Shaping a nanobody against a bacterial DNA-binding domain

The target is a bacterial protein containing a methylated-DNA-[protein]-cysteine S-methyltransferase DNA binding domain. The site is a patch of helices and neighboring loops, and the binder is a 125-residue nanobody.

Target sequence: MLSFKERVYTIVSSIPRGEILTYKQVARLAGGPRAYRAVGNILHRHTVATLPCHRVIRSDGSIGGYQWGKQKKKRLLLKEGVKV

Starting nanobody: AVQLQASGGGFVQPGGSLRLSCAASGFTVSDYRMGWFRQAPGKEREFVSAIAKFDDITYYADSVKGRFTISRDNSKNTVYLQMNSLRAEDTATYYCAAGASPFISLNGNYKFDYWGQGTQVTVSS

Predicted structure:
Amino acid sequence: MLSFKERVYTIVSSIPRGEILTYKQVARLAGGPRAYRAVGNILHRHTVATLPCHRVIRSDGSIGGYQWGKQKKKRLLLKEGVKV
Amino acid sequence: AVQLQASGGGFVQPGGSLRLSCAASGFTVSDYRMGWFRQAPGKEREFVSAIAKFDDITYYADSVKGRFTISRDNSKNTVYLQMNSLRAEDTATYYCAAGASPFISLNGNYKFDYWGQGTQVTVSS
Repeated sequence: MLSFKERVYTIVSSIPRGEILTYKQVARLAGGPRAYRAVGNILHRHTVATLPCHRVIRSDGSIGGYQWGKQKKKRLLLKEGVKV
Repeated sequence: AVQLQASGGGFVQPGGSLRLSCAASGFTVSDYRMGWFRQAPGKEREFVSAIAKFDDITYYADSVKGRFTISRDNSKNTVYLQMNSLRAEDTATYYCAAGASPFISLNGNYKFDYWGQGTQVTVSS
């Protein structure tokens, strides 16, 4: 059985380069549709170096926070062809 | 069977407005990514607009931003495209589409699984 945190990691790992999900979508897919703030906390504090957390944005289209700052998140998204 | 029926096309003068409708049967529009594409004769099909599943985020091609609005009416199982300030270059056959993927691609590289018949939009003076 996967924990909610492990399900979040699995879903976020599946986001292809050049694509995104919202925190709300990740929470819904992980089985906790109201737990999008918990998704944000999990992704901002993770220790998995290869997890593409920059590919998760807010429902209003804004980029939200990032472990290494919003400007780096924006640059990574632009490098992948995603305009935020 | 999954079916998508696009309607509402027609002839309109530049600067005019049209509203396209995409009625779905065989599935619930809120459970799918829904989108609009268009194709002019001799050109490749191009992305116009989409609305995500599990979230109401909408996204648009740069060429239509500020002029077109996608919306979803779950009570009618229908998606709309409100097209304002129409230009000659908007002339095309418009197709609606549905996809199971939750992913959002803001650069227009969307994969859709089901496609409706097109509706013709002609913008001419």

All structures and all effects of substitutions here are computed, not measured. Residues are numbered sequentially along each chain, not by an antibody scheme. Each mutant is compared with the baseline, the best design so far.

Does Phe54Tyr, in the nanobody's CDR2 loop, tighten binding? No, predicted binding is essentially unchanged. Both rings rest against the target's Arg28 and Leu29, so the added hydroxyl seems to contribute little. The baseline keeps Phe54.

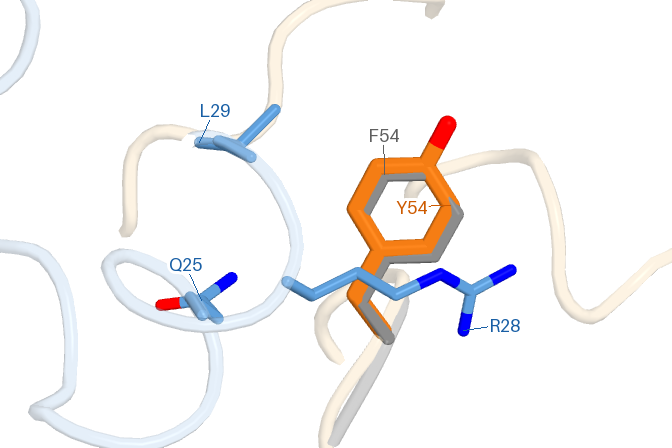
Phe54Tyr, with the old side chain in gray, the new one in orange, and target Gln25, Arg28 and Leu29 in blue. These views use one predicted model apiece and draw its polar contacts as dashes; the text counts only contacts that most of the models share.

Does Phe103Arg, in CDR3, leave binding intact? No, it severely impairs predicted binding. Phe103 lies against the target's Ser14, Ile15, Pro16, Glu19 and Leu21, whereas the mutant cannot be placed reliably. Despite the nearby glutamate, this largely nonpolar patch probably suits a ring better than a charge.

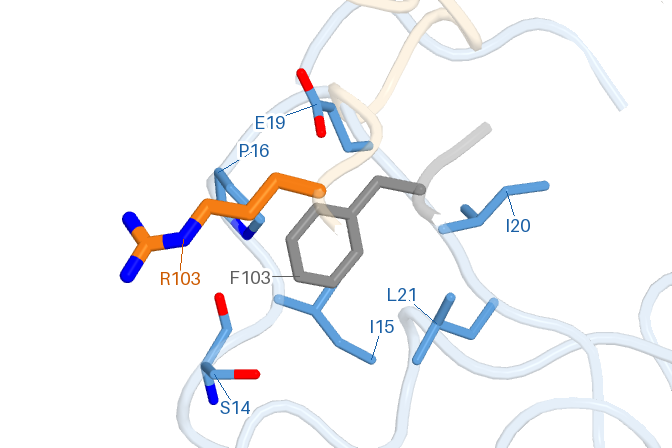
Phe103Arg laid onto the baseline's pose, near target Ser14, Ile15, Pro16, Glu19 and Leu21.

If Ile104Glu were the only change, would binding stay the same? No, it is predicted to fall sharply. This CDR3 isoleucine packs against the target's Ile20, and their backbones share a hydrogen bond. With glutamate, no convincing complex emerges, perhaps because burying a charge beside Ile20 is costly.

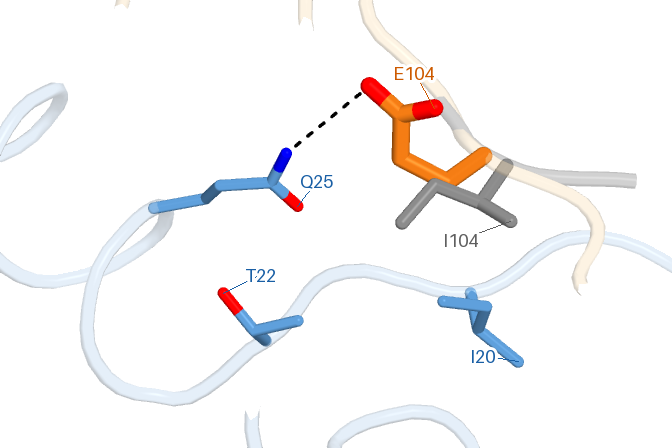
Ile104Glu beside target Ile20, Thr22 and Gln25.

Does the Ile104Val mutant bind more tightly than the baseline? No, modelled binding is far weaker. Valine is just one carbon shorter, yet the nanobody loses its well-defined position. That carbon may be needed against the target's Ile20, though the contacts hardly explain so large a drop.

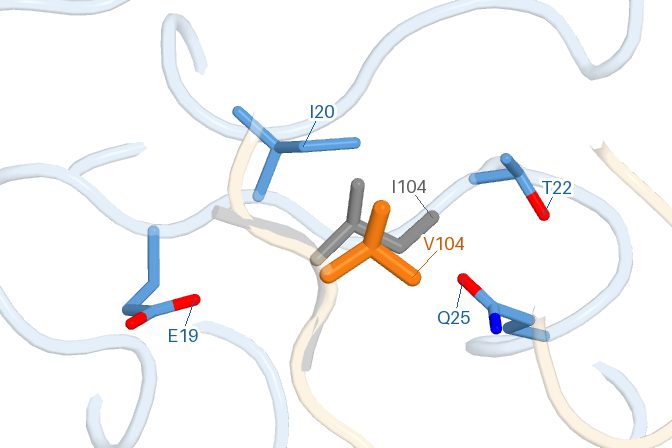
Ile104Val with target Glu19, Ile20, Thr22 and Gln25.

Does binding survive Ile57His in CDR2? No, the prediction is much worse. The nanobody's Ile57 leans on the target's Thr22, while histidine leaves the whole arrangement uncertain. Its polar ring may be a poor replacement for a hydrocarbon here.

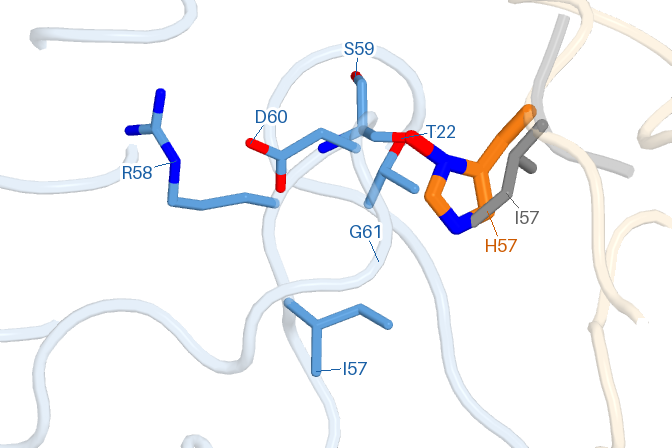
Ile57His near target Thr22 and the loop from Ile57 to Gly61.

Would binding remain the same with only Lys53Arg, also in CDR2? No, computed binding drops steeply. Lys53 makes a backbone hydrogen bond to the target's Gln25, and the mutant has no dependable fit. Since arginine preserves both backbone and charge, that contact does not explain the loss.

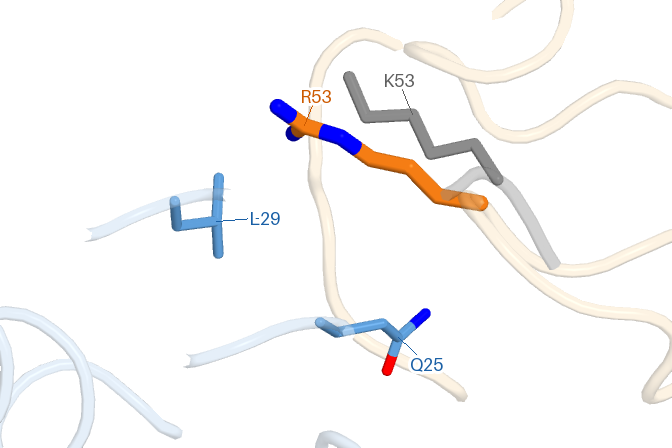
Lys53Arg beside target Gln25 and Leu29.

Does Ile104Gln give a tighter hold on the target? No, the predicted hold is far weaker. Where isoleucine pairs with the target's Ile20, glutamine yields no trustworthy placement. It is neutral, so charge alone cannot account for this position. Taken with glutamate and valine, it suggests that both nonpolar character and size matter.

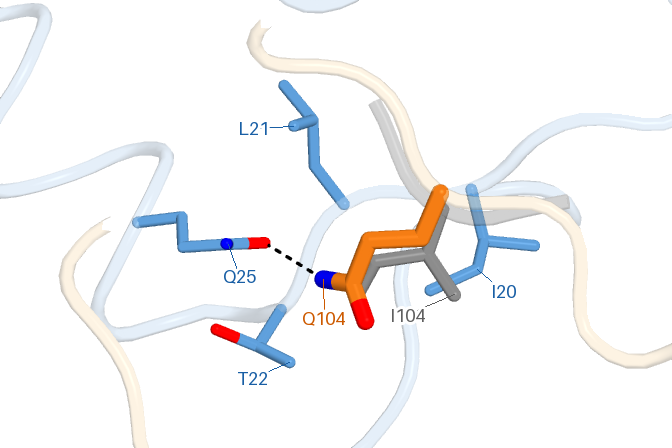
Ile104Gln with target Ile20, Leu21, Thr22 and Gln25.

Does Phe103Gln preserve binding? No, modelled binding suffers badly. The ring that covers the target's Ile15, Pro16 and Leu21 is gone, and the mutant settles into no clear orientation. As with arginine, the likely cause is the loss of a broad hydrophobic face.

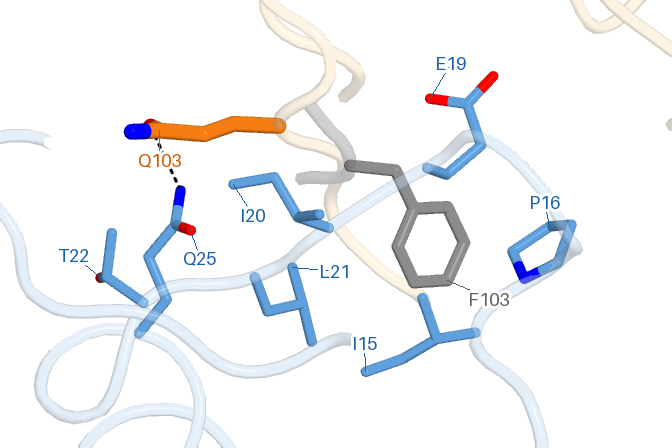
Phe103Gln among target Ile15, Pro16, Glu19, Ile20 and Leu21.

If Asp55His in CDR2 were the sole difference, would binding hold steady? No, a large decrease is predicted. Asp55 hydrogen-bonds to the target's Thr22 and Ser59 and sits against Lys24 and Gln25. With histidine, the complex is poorly defined. A compact carboxylate plausibly suits these hydroxyls and the nearby positive charge better than a bulkier, mostly neutral ring.

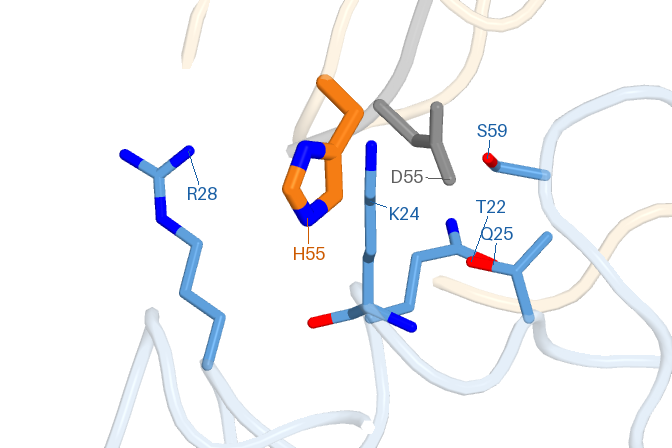
Asp55His with target Thr22, Lys24, Gln25, Arg28 and Ser59.

Does the Ile57Leu mutant bind more tightly? Yes, it is predicted to, and it replaces the starting design as the baseline. Isoleucine packs only on the target's Thr22, while leucine brushes Thr22 and the target's own Ile57, Ser59, Asp60 and Gly61. Moving the branch point outward may help it reach this loop, though such light contacts are a thin explanation.

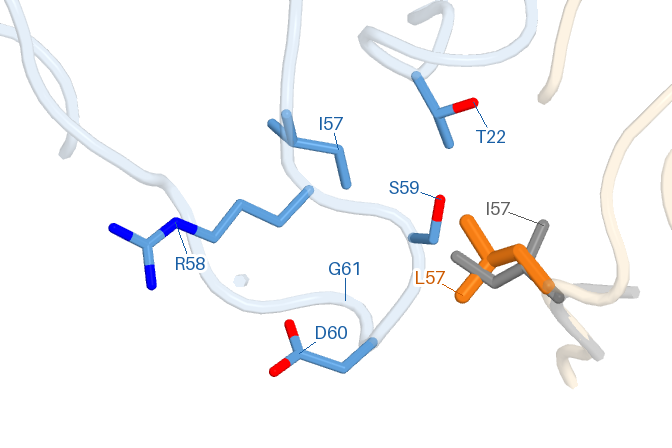
Ile57Leu beside target Thr22 and residues Ile57 to Gly61.

Does Leu57Phe leave that binding intact? Yes, and predicted binding improves, so Phe57 is carried forward. Leucine's glancing touches become real packing against the target's Thr22, Ile57, Ser59 and Gly61. The nanobody's Asp55 stops packing on Ser59 but keeps its hydrogen bond there. The larger nonpolar surface probably fills the space better, and the histidine result suggests that a ring alone is not enough.

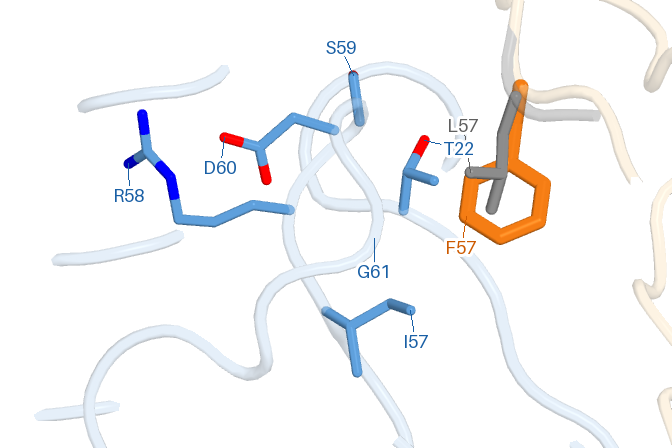
Leu57Phe with target Thr22 and the Ile57 to Gly61 loop.

With Tyr110Ser in CDR3 as the only change, would binding stay the same? No, it is predicted to increase, and Ser110 joins the baseline. Tyrosine has no consistent contact with the target, and serine only grazes the target's Glu19. Removing bulk might help CDR3 settle, but the contacts leave the gain unexplained.

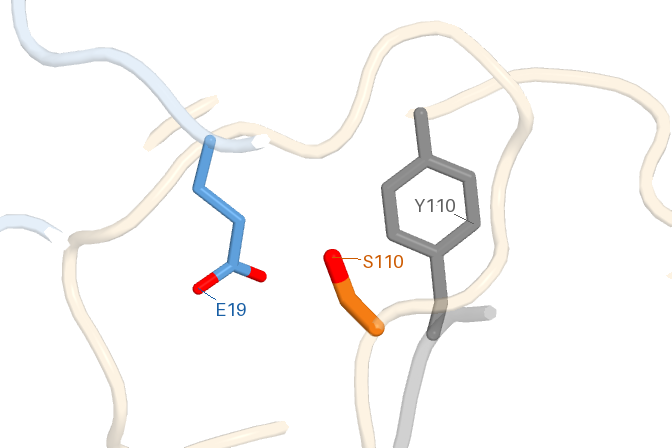
Tyr110Ser near target Glu19.

Does Pro102Leu, in CDR3, strengthen binding? No, computed binding is far weaker. Both residues pack against the target's Leu21 and Leu29 and make a backbone hydrogen bond to Gln25, so the contacts offer no reason. Proline restricts the backbone and may hold the loop in a useful shape.

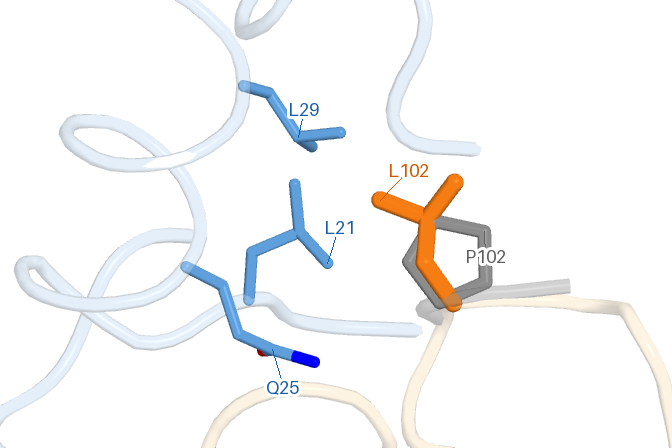
Pro102Leu with target Leu21, Gln25 and Leu29.

Is binding preserved with Phe54Val? No, it is predicted to weaken. Phenylalanine spans the target's Arg28 and Leu29, whereas valine touches Gln25 and Arg28. The shorter side chain apparently cannot reach Leu29, and its new contact does not seem to compensate.

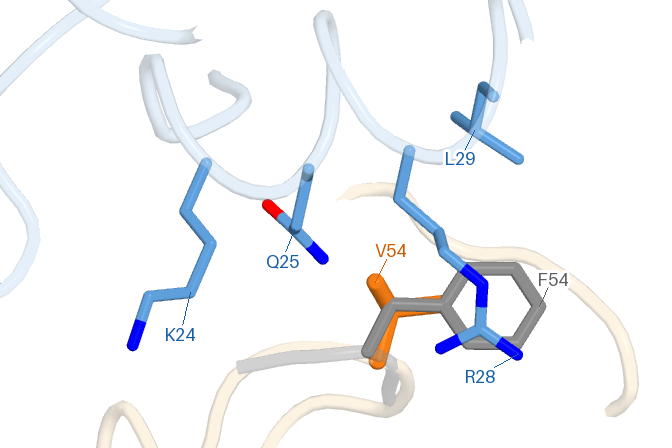
Phe54Val beside target Lys24, Gln25, Arg28 and Leu29.

Would Pro102Lys alone leave binding the same? No, modelled binding decreases. Lysine keeps the backbone hydrogen bond to the target's Gln25 and the packing on Leu29, but loses Leu21. Leucine keeps that contact and still suffers a larger drop, so the shared problem may be the missing proline ring.

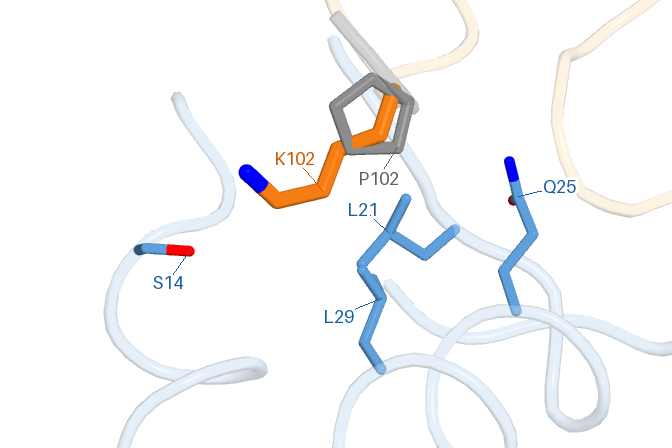
Pro102Lys with target Ser14, Leu21, Gln25 and Leu29.

Does Phe54Tyr tighten binding now that the baseline carries Phe57 and Ser110? No, predicted binding is again about the same, and Phe54 stays. Either ring lies against the target's Arg28 and Leu29, which suggests that aromatic reach counts for more than the hydroxyl.

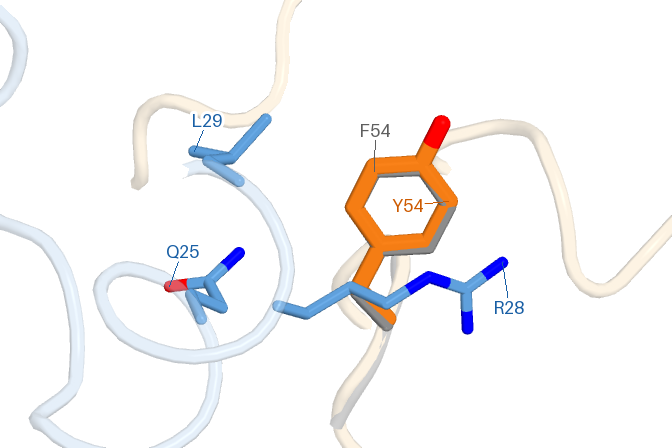
Phe54Tyr beside target Gln25, Arg28 and Leu29.

The best design overall is the starting nanobody with Ile57Phe + Tyr110Ser. It is predicted to bind far better than the start, and its interface is modelled with confidence.

Final nanobody: AVQLQASGGGFVQPGGSLRLSCAASGFTVSDYRMGWFRQAPGKEREFVSAIAKFDDFTYYADSVKGRFTISRDNSKNTVYLQMNSLRAEDTATYYCAAGASPFISLNGNSKFDYWGQGTQVTVSS

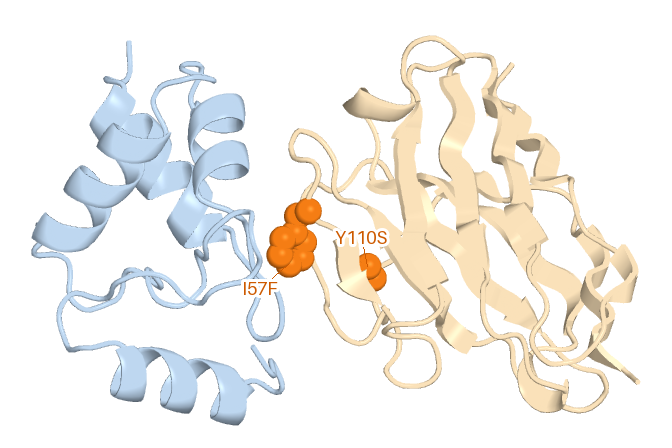
The final complex, with the target in pale blue, the nanobody in pale orange, and the Ile57Phe + Tyr110Ser side chains as orange spheres.

Against this target, the predictions favor hydrophobic packing from CDR2 and CDR3, supported by hydrogen bonds. In CDR3, they favor proline at 102 against the target's Leu21 and Leu29, phenylalanine at 103 over the patch around Ile15 and Pro16, and isoleucine at 104 paired with Ile20. Serine is preferred to tyrosine at 110, on the fringe of the interface.

In CDR2, they favor lysine at 53, an aromatic ring at 54 across the target's Arg28 and Leu29, and aspartate at 55 for the hydroxyls of Thr22 and Ser59. Position 57 does best with a large nonpolar side chain, phenylalanine among those tried, between the target's Thr22 and the loop around Ser59.

The predictions argue against polar or charged residues at 103 and 104, histidine at 55 or 57, a short side chain at 54, and replacing Pro102. Even conservative substitutions deserve care, since Ile104Val and Lys53Arg both carry a heavy predicted cost.